Sequence variants of an antibody Fv against tubulin-specific chaperone A

The target is tubulin-specific chaperone A from Poaceae: MATLRNLKIKTSTCKRIVKELRSYEKEVEKEAAKTADMKEKGADPYDLKQQENVLAESRMMVPDCHKRLETALADLKATLAELKESNEQGAEIGEAESTITEVEAVVKPTED

The starting Fv, with heavy and light chains each numbered sequentially, is: VH: QVQLVQSGAEVKKPGASVKVSCKASGYTFELYYMNWVRQATGQGLEWMGWMEVDIGRTGYAQKFQGRVTMTRNTSISTAYMELSSLRSEDTAVYYCARESEEPLLEDLGAMGVWGQGTTVTVSS VL: QSVLTQPPSVSAAPGQKVTISCSGSSSNLSLRGVYWYQQLPGTAPKLLIYSNNKRPSGIPDRFSGSKSGTSATLGITGLQTGDEADYYCGTPERYYFRNTVFGGGTKLTVL

Folding the sequences together gives this model.
């Protein structure tokens, strides 16, 4: 049975995962820049190989986080739909809707 | 005040199961991952697994796959760890531990709040 | 064998400084942060350091941390007899970043 408390928790879960995703993307950007700089400056081949491994491993975090976020988003949507069918009211409804919009922009960069 | 309070000491025979409880208070139970860690006498810390409390999703250390089950009852803010097919080597103190407030990529396993521990003794 | 290696013990006198090392590899410490726990005798572990060098609220600044490459260090200055404890490093596991790897622990004796 969906409750406004449950909705608030699932909204917070999505927000937390978005924060994690942004952190992972920032880390990938940092490691990619470091790798490019090492190549430009002719870094030692062993050091460059180790840095390339670091970058590759950092990049793996992003798809995993997207999958977790998609799962959390589906759960949030299902909870919201159930509460709307019950004609529930509260600030939690608007917050969930706003969060769904934010998460969809992150998960599904649009063609239209 | 954030707090994790665990169930009391247990004495079990080999082959039995044990289920340790961990009651959370002072924070929103569902928002944080819960971990379980054990420690045999005179030994180091051994991570057993995590649980995503909201949905009950778990990840177990390979050593415990097939013997450990982590669950929760969110209506009473309580997490559980059940270990089956007990052996004498499972004699240890078992801790629940909540993840830190703001886990960063480099600290996803960091545990900021710990229960007091539950001693489980497995003896014939 | 532990993926993270710590010396089994260290000792120093009250008022002195001590460091505790934690050695890992390019597949853990070079990628991910280190966290440190203090375990006083008969008690649960307590988080001392996270994100390599940050202290949770309530942890005095005489506890410090650093990480370089595949190695991390916990520093304790102004040693007190109450610091006598076991100290553990930890870091996320490769590929399963919410899984945790602990070091074997270091017993600090204050003489």
């Amino acid at each position: 049975m969906a409750t406004l408390r449950n909705l608030k928790i699932k909204t917070s879960t999505c927000k937390r995962i978005v924060k994690e995703l942004r952190s992972y993307e920032k880390e990938v950007e940092k490691e990619a820049a470091k790798t490019a700089d090492m190549k430009e400056k002719g870094a030692d081949p062993y050091d460059l190989k180790q840095q390339e491994n670091v970058l590759a491993e950092s990049r793996m975090m992003v798809p995993d986080c997207h999958k977790r976020l998609e799962t959390a988003l589906a759960d949030l949507k299902a909870t919201l739909a159930e509460l709307k069918e019950s004609n529930e009211q509260g600030a939690e409804i608007g917050e969930a809707e706003s969060t769904i919009t934010e998460v969809e922009a992150v998960v599904k960069p649009t063609e239209d | 005040q954030v707090q994790l309070v665990q169930s009391g000491a247990e004495v079990k025979k080999p082959g039995a199961s044990v289920k340790v409880s961990c009651k959370a208070s002072g924070y929103t139970f569902e928002l944080y991952y819960m971990n379980w860690v054990r420690q045999a006498t005179g030994q180091g810390l051994e991570w057993m697994g995590w649980m995503e409390v909201d949905i009950g999703r778990t990840g177990y250390a390979q050593k415990f796959q097939g013997r450990v089950t982590m669950t929760r009852n969110t209506s009473i803010s309580t997490a559980y760890m059940e270990l089956s097919s007990l052996r004498s080597e499972d004699t240890a103190v078992y801790y629940c531990a909540r993840e830190s407030e703001e886990p960063l990529l480099e600290d996803l396993g960091a545990m900021g709040v710990w229960g007091q521990g539950t001693t489980v003794t497995v003896s014939s | 064998q532990s993926v993270l290696t710590q010396p089994p013990s260290v000792s120093a006198a009250p008022g002195q400084k001590v460091t505790i090392s934690c050695s890992g590899s390019s597949s853990n410490l070079s990628l991910r942060g280190v966290y440190w726990y203090q375990q006083l005798p008969g008690t649960a572990p307590k988080l001392l350091i996270y994100s390599n060098n940050k202290r949770p609220s309530g942890i005095p600044d005489r506890f410090s941390g650093s990480k370089s490459g595949t190695s991390a260090t916990l520093g304790i200055t102004g040693l007190q007899t109450g610091d006598e404890a076991d100290y553990y490093c930890g870091t996320p596991e490769r590929y399963y970043f919410r899984n945790t790897v602990f070091g074997g622990g270091t017993k600090l004796t204050v003489l």

All structures and binding outcomes described here are predicted rather than measured.

The first step is heavy D54→R + I55→N, in CDR-H2. Heavy D54 grazes target I9 and T13, and heavy I55 has no consistent partner. This variant is predicted to bind worse, and the starting design remains the parent sequence. It cannot be placed reliably on the target, so no contacts explain the loss.

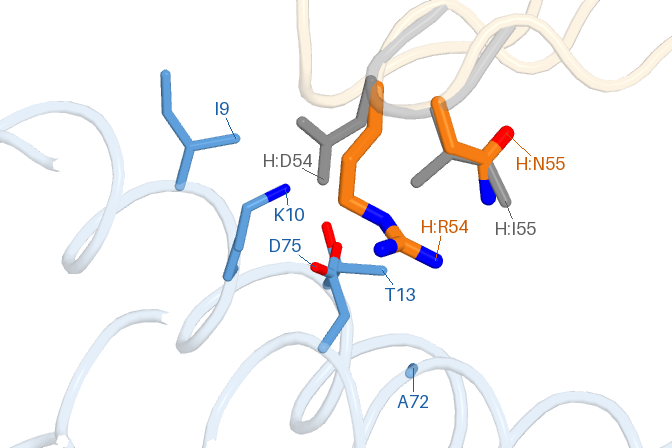
Heavy D54→R + I55→N is overlaid on the parent pose near target I9, K10 and T13, with old side chains gray, new ones orange and target residues blue. The close-ups each come from a single predicted structure, whose polar contacts are dashed; a bond that most other predictions lack is treated as absent in the text.

The second step is heavy R57→E + L104→K. Heavy R57, in CDR-H2, lies near the like-charged target R68, while heavy L104, in CDR-H3, makes no stable contact. The pair produces tighter predicted binding, and both mutations enter the parent sequence. Heavy E57 only brushes target R68 and T71, and heavy K104 stays unengaged, but heavy D54 now meets target K10 and heavy I55 meets target T71 and A72. Relief of charge repulsion is a plausible cause, although neither mutation is tested alone.

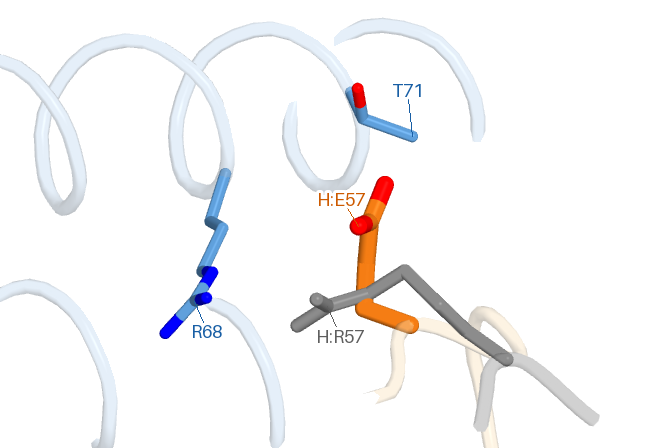
Heavy R57→E is shown with target R68 and T71.

In heavy L105→M + light Y96→E, the original CDR-H3 leucine rests against target S23 and Y24, and the CDR-L3 tyrosine against target M61. These mutations make the modelled Fv bind worse and are dropped. Heavy M105 keeps only target S23, and light E96 skims target Y24 and M61. Light F97 gains target S23, but heavy I55 loses target T71 and A72. Reduced nonpolar packing may be responsible.

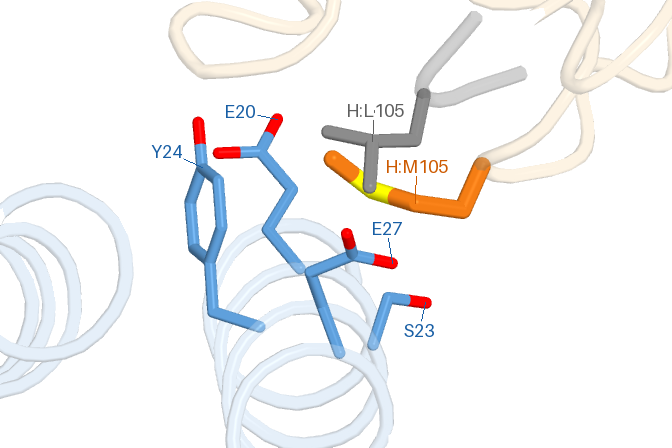
Heavy L105→M is shown with target E20, S23, Y24 and E27.

Light Y96→S + F97→Y alters neighboring CDR-L3 rings that contact target M61 and Y24, respectively. For this variant the predicted interface is weaker, and the parent sequence stands. Light S96 has no lasting contact, whereas light Y97 lies against target Y24 and M61 and hydrogen-bonds to target E27. These gains may not offset the missing ring at light 96.

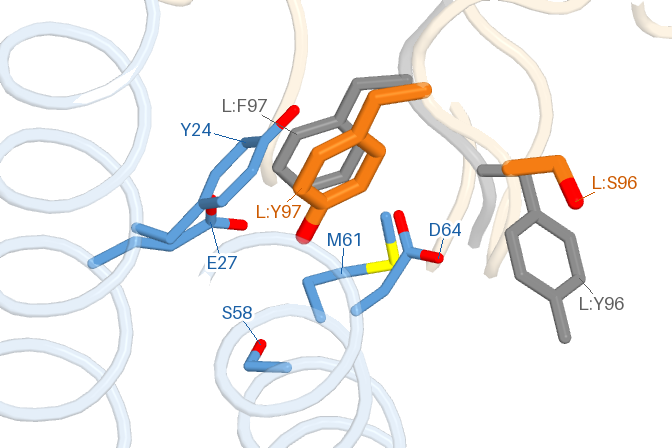
Light Y96→S + F97→Y is shown with target Y24, E27, M61 and D64.

Light R32→K + F97→Y pairs the same mutation of the ring on target Y24 with a change in CDR-L1, where light R32 forms a salt bridge with target E27. The result is weaker computed binding, and neither is kept. Light K32 preserves the bridge and packs against target E27, light Y97 trades target Y24 for M61, and heavy I55 loses target A72. Both variants containing light Y97 fare worse, but its own effect is never isolated.

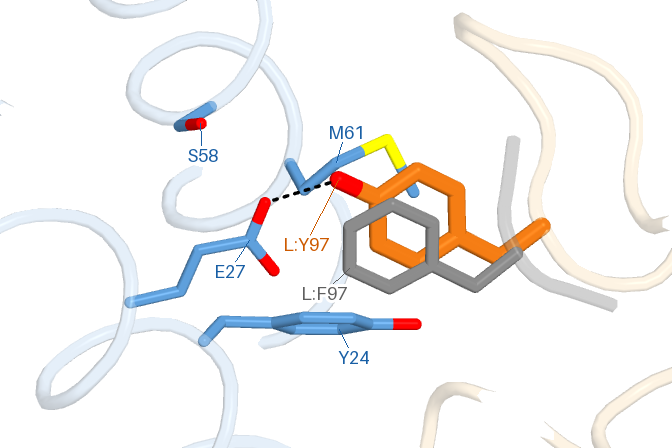
Light F97→Y is shown with target Y24, E27, S58 and M61.

Heavy T28→I replaces a CDR-H1 threonine that sits against target I9. The mutation is expected to make the Fv bind worse and is set aside. Isoleucine touches the same residue, so the contacts leave the loss unexplained.

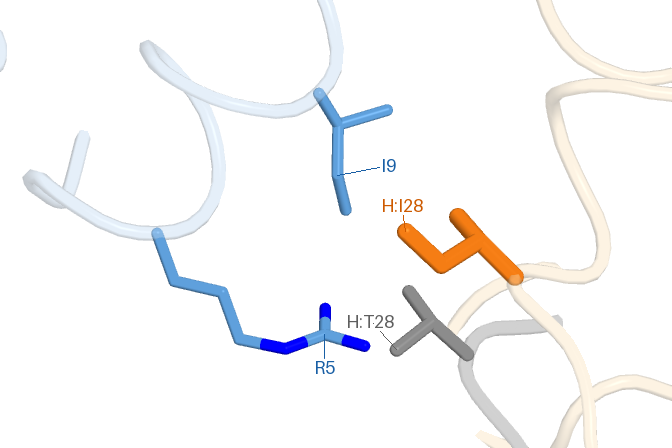
Heavy T28→I is shown with target R5 and I9.

Heavy T28→R exchanges that threonine on target I9 for a long, positive side chain. This variant binds worse in the prediction, and threonine stays. Arginine gives up the packing and makes only glancing contact with target R5 and K8, both also positive. Together, the two steps suggest that the site suits a small residue.

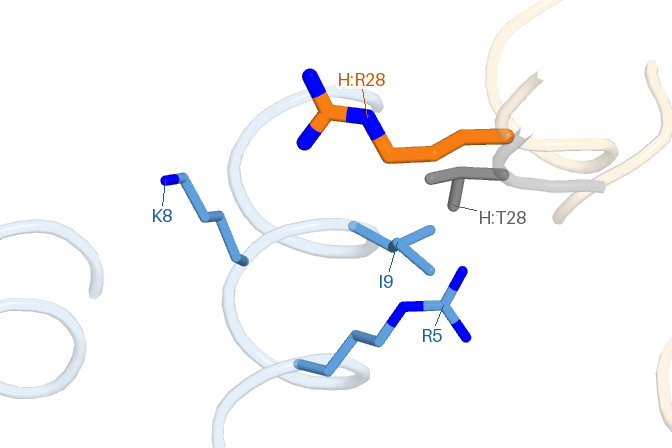
Heavy T28→R is shown with target R5, K8 and I9.

Light R32→M puts a neutral side chain in place of the arginine paired with target E27. It produces weaker predicted binding and is not retained. Methionine finds no regular partner, which suggests that the salt bridge contributes to the interface.

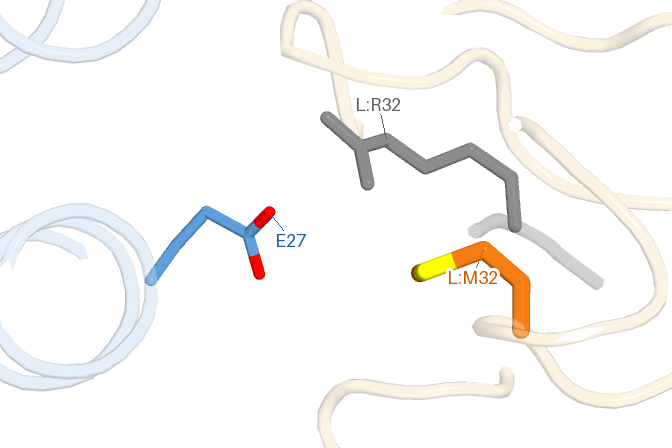
Light R32→M is shown with target E27.

Light Y95→D + R98→Q changes two CDR-L3 residues. Light Y95 lies against target E57 and M60, and light R98 bridges to target E20 while sitting near the positive target R68. The mutations leave predicted binding about the same, and the parent sequence is unchanged. Light D95 brings negative charge close to target E57, and light Q98 hydrogen-bonds to target Y24. Gains and losses may cancel, with one repulsion replacing another and a hydrogen bond replacing a salt bridge.

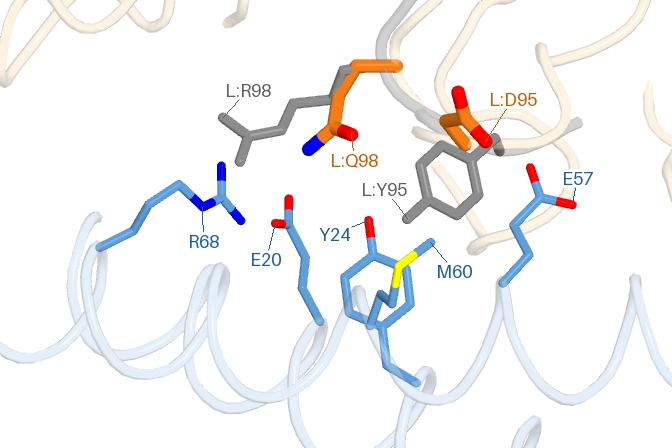
Light Y95→D + R98→Q is shown with target E20, Y24, E57, M60 and R68.

Heavy Y33→E replaces a CDR-H1 ring that leans on target R16. For this variant, predicted binding is far worse, and tyrosine is kept. No dependable pose emerges, so the new contacts are unknown. Glutamate could in principle pair with arginine, but charge apparently cannot substitute for the ring's packing.

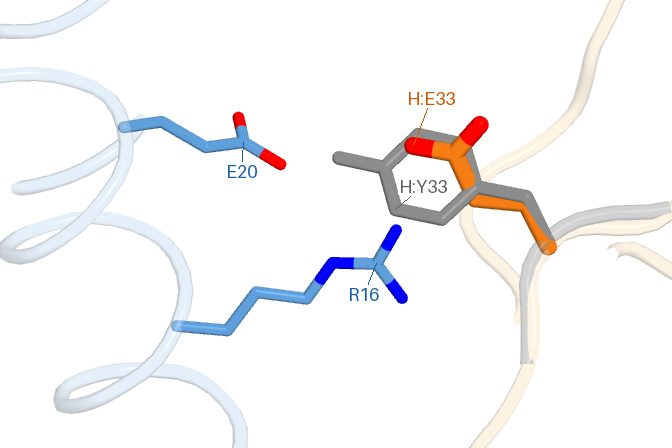
Heavy Y33→E is overlaid on the parent pose near target R16 and E20.

Heavy E30→M affects a CDR-H1 glutamate that forms a salt bridge with target R5 and touches target I9. It yields weaker modelled binding and is dropped. Methionine still reaches target I9, and heavy I55 gains contact with target R68, so the lost charge pair is the likely cause.

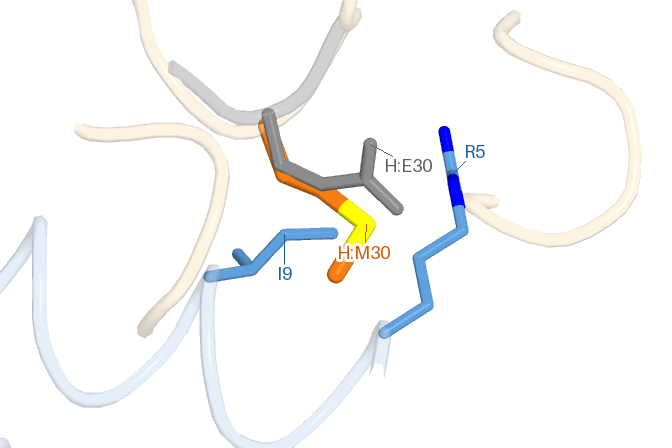
Heavy E30→M is shown with target R5 and I9.

Light Y95→P replaces the tyrosine lying against target E57 and M60. The mutation is predicted to make the Fv bind better and joins the parent sequence. Proline settles on target M61, light L31 meets target E31, and light R94 gains a salt bridge to target E27 and a hydrogen bond to target S58. Heavy I55 loses target T71. Proline restricts the backbone and may hold CDR-L3 in a shape that presents neighboring side chains to the target helices.

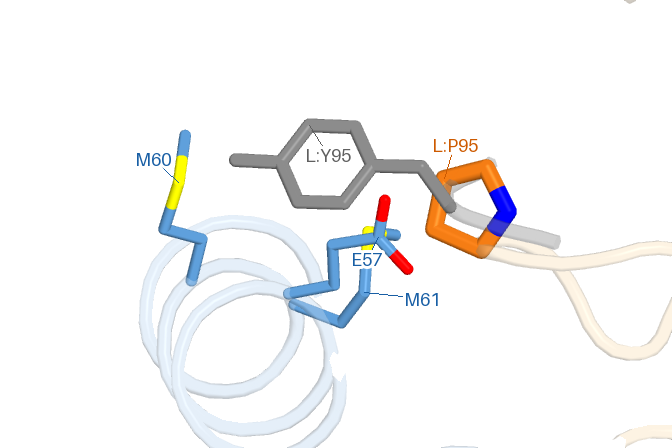
Light Y95→P is shown with target E57, M60 and M61.

Heavy L105→H changes a leucine that, in the current parent sequence, contacts target S23. This variant is computed to bind about as well and is not adopted. Histidine keeps that contact and adds target K26, apparently with little net benefit.

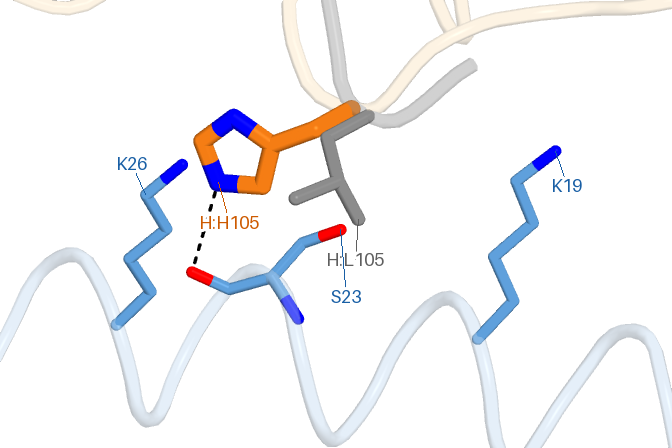
Heavy L105→H is shown with target K19, S23 and K26.

Light R94→N replaces the CDR-L3 arginine bonded to target E27 and S58. It gives weaker predicted binding, so arginine remains. Asparagine only skirts target E27, V54, E57 and S58. Light P95 gains target E57, while light L31 loses target E31. The shorter, neutral side chain probably lacks the reach and charge for this acidic patch.

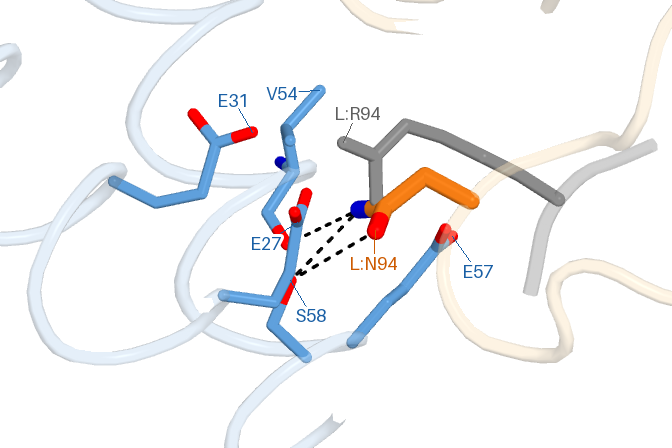
Light R94→N is shown with target E27, E31, V54, E57 and S58.

Heavy L31→A shortens a CDR-H1 residue whose side chain meets target I9 and whose backbone hydrogen-bonds to target R16. The mutation makes the modelled Fv bind worse and is not kept. The backbone bond survives but the packing does not, pointing to a useful hydrophobic contact with target I9.

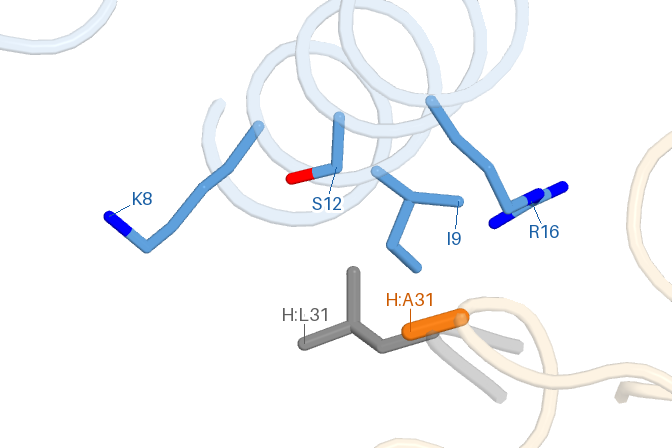
Heavy L31→A is shown with target K8, I9, S12 and R16.

Heavy E57→Y changes the CDR-H2 glutamate, which by now packs against target R68 and forms a salt bridge with it. It produces tighter predicted binding and is carried forward. Tyrosine lies against target D64 and R68 and hydrogen-bonds to the aspartate, while light R94 gains target V54. A neutral ring spanning both residues probably suits this mixed-charge surface better than either arginine or glutamate.

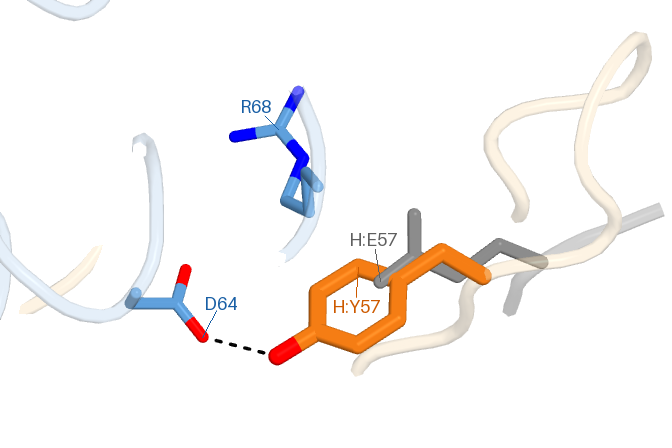
Heavy E57→Y is shown with target D64 and R68.

The best design in the series carries heavy R57→Y + heavy L104→K + light Y95→P relative to the start. It is predicted to bind far better than the starting design, with a confidently modelled interface. Its sequence is: VH: QVQLVQSGAEVKKPGASVKVSCKASGYTFELYYMNWVRQATGQGLEWMGWMEVDIGYTGYAQKFQGRVTMTRNTSISTAYMELSSLRSEDTAVYYCARESEEPKLEDLGAMGVWGQGTTVTVSS VL: QSVLTQPPSVSAAPGQKVTISCSGSSSNLSLRGVYWYQQLPGTAPKLLIYSNNKRPSGIPDRFSGSKSGTSATLGITGLQTGDEADYYCGTPERPYFRNTVFGGGTKLTVL

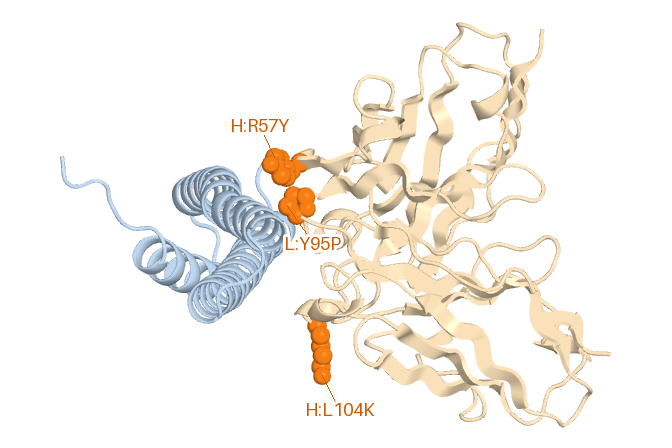
The final complex is shown with the target pale blue, the Fv pale orange and side chains that differ from the start as orange spheres.

On the heavy chain, the predictions favor a small threonine at 28 and a hydrophobic leucine at 31 against target I9, an acid at 30 for target R5, and tyrosines at 33 against target R16 and at 57 across target D64 and R68. Heavy E52, D54 and E99 complement target R68, K10 and R16, respectively, although none is tested alone. On the light chain, they favor arginines at 32 and 94 facing the acidic patch around target E27, and proline at 95 against target M61. Paired mutations give less direct support for keeping light Y96 and F97 on target M61 and Y24. Heavy 105 accepts leucine or histidine. The predictions argue against enlarging heavy 28, trimming heavy 31, neutralizing the partners of target R5 and E27 and, most strongly, exchanging the ring at heavy 33 for an acid.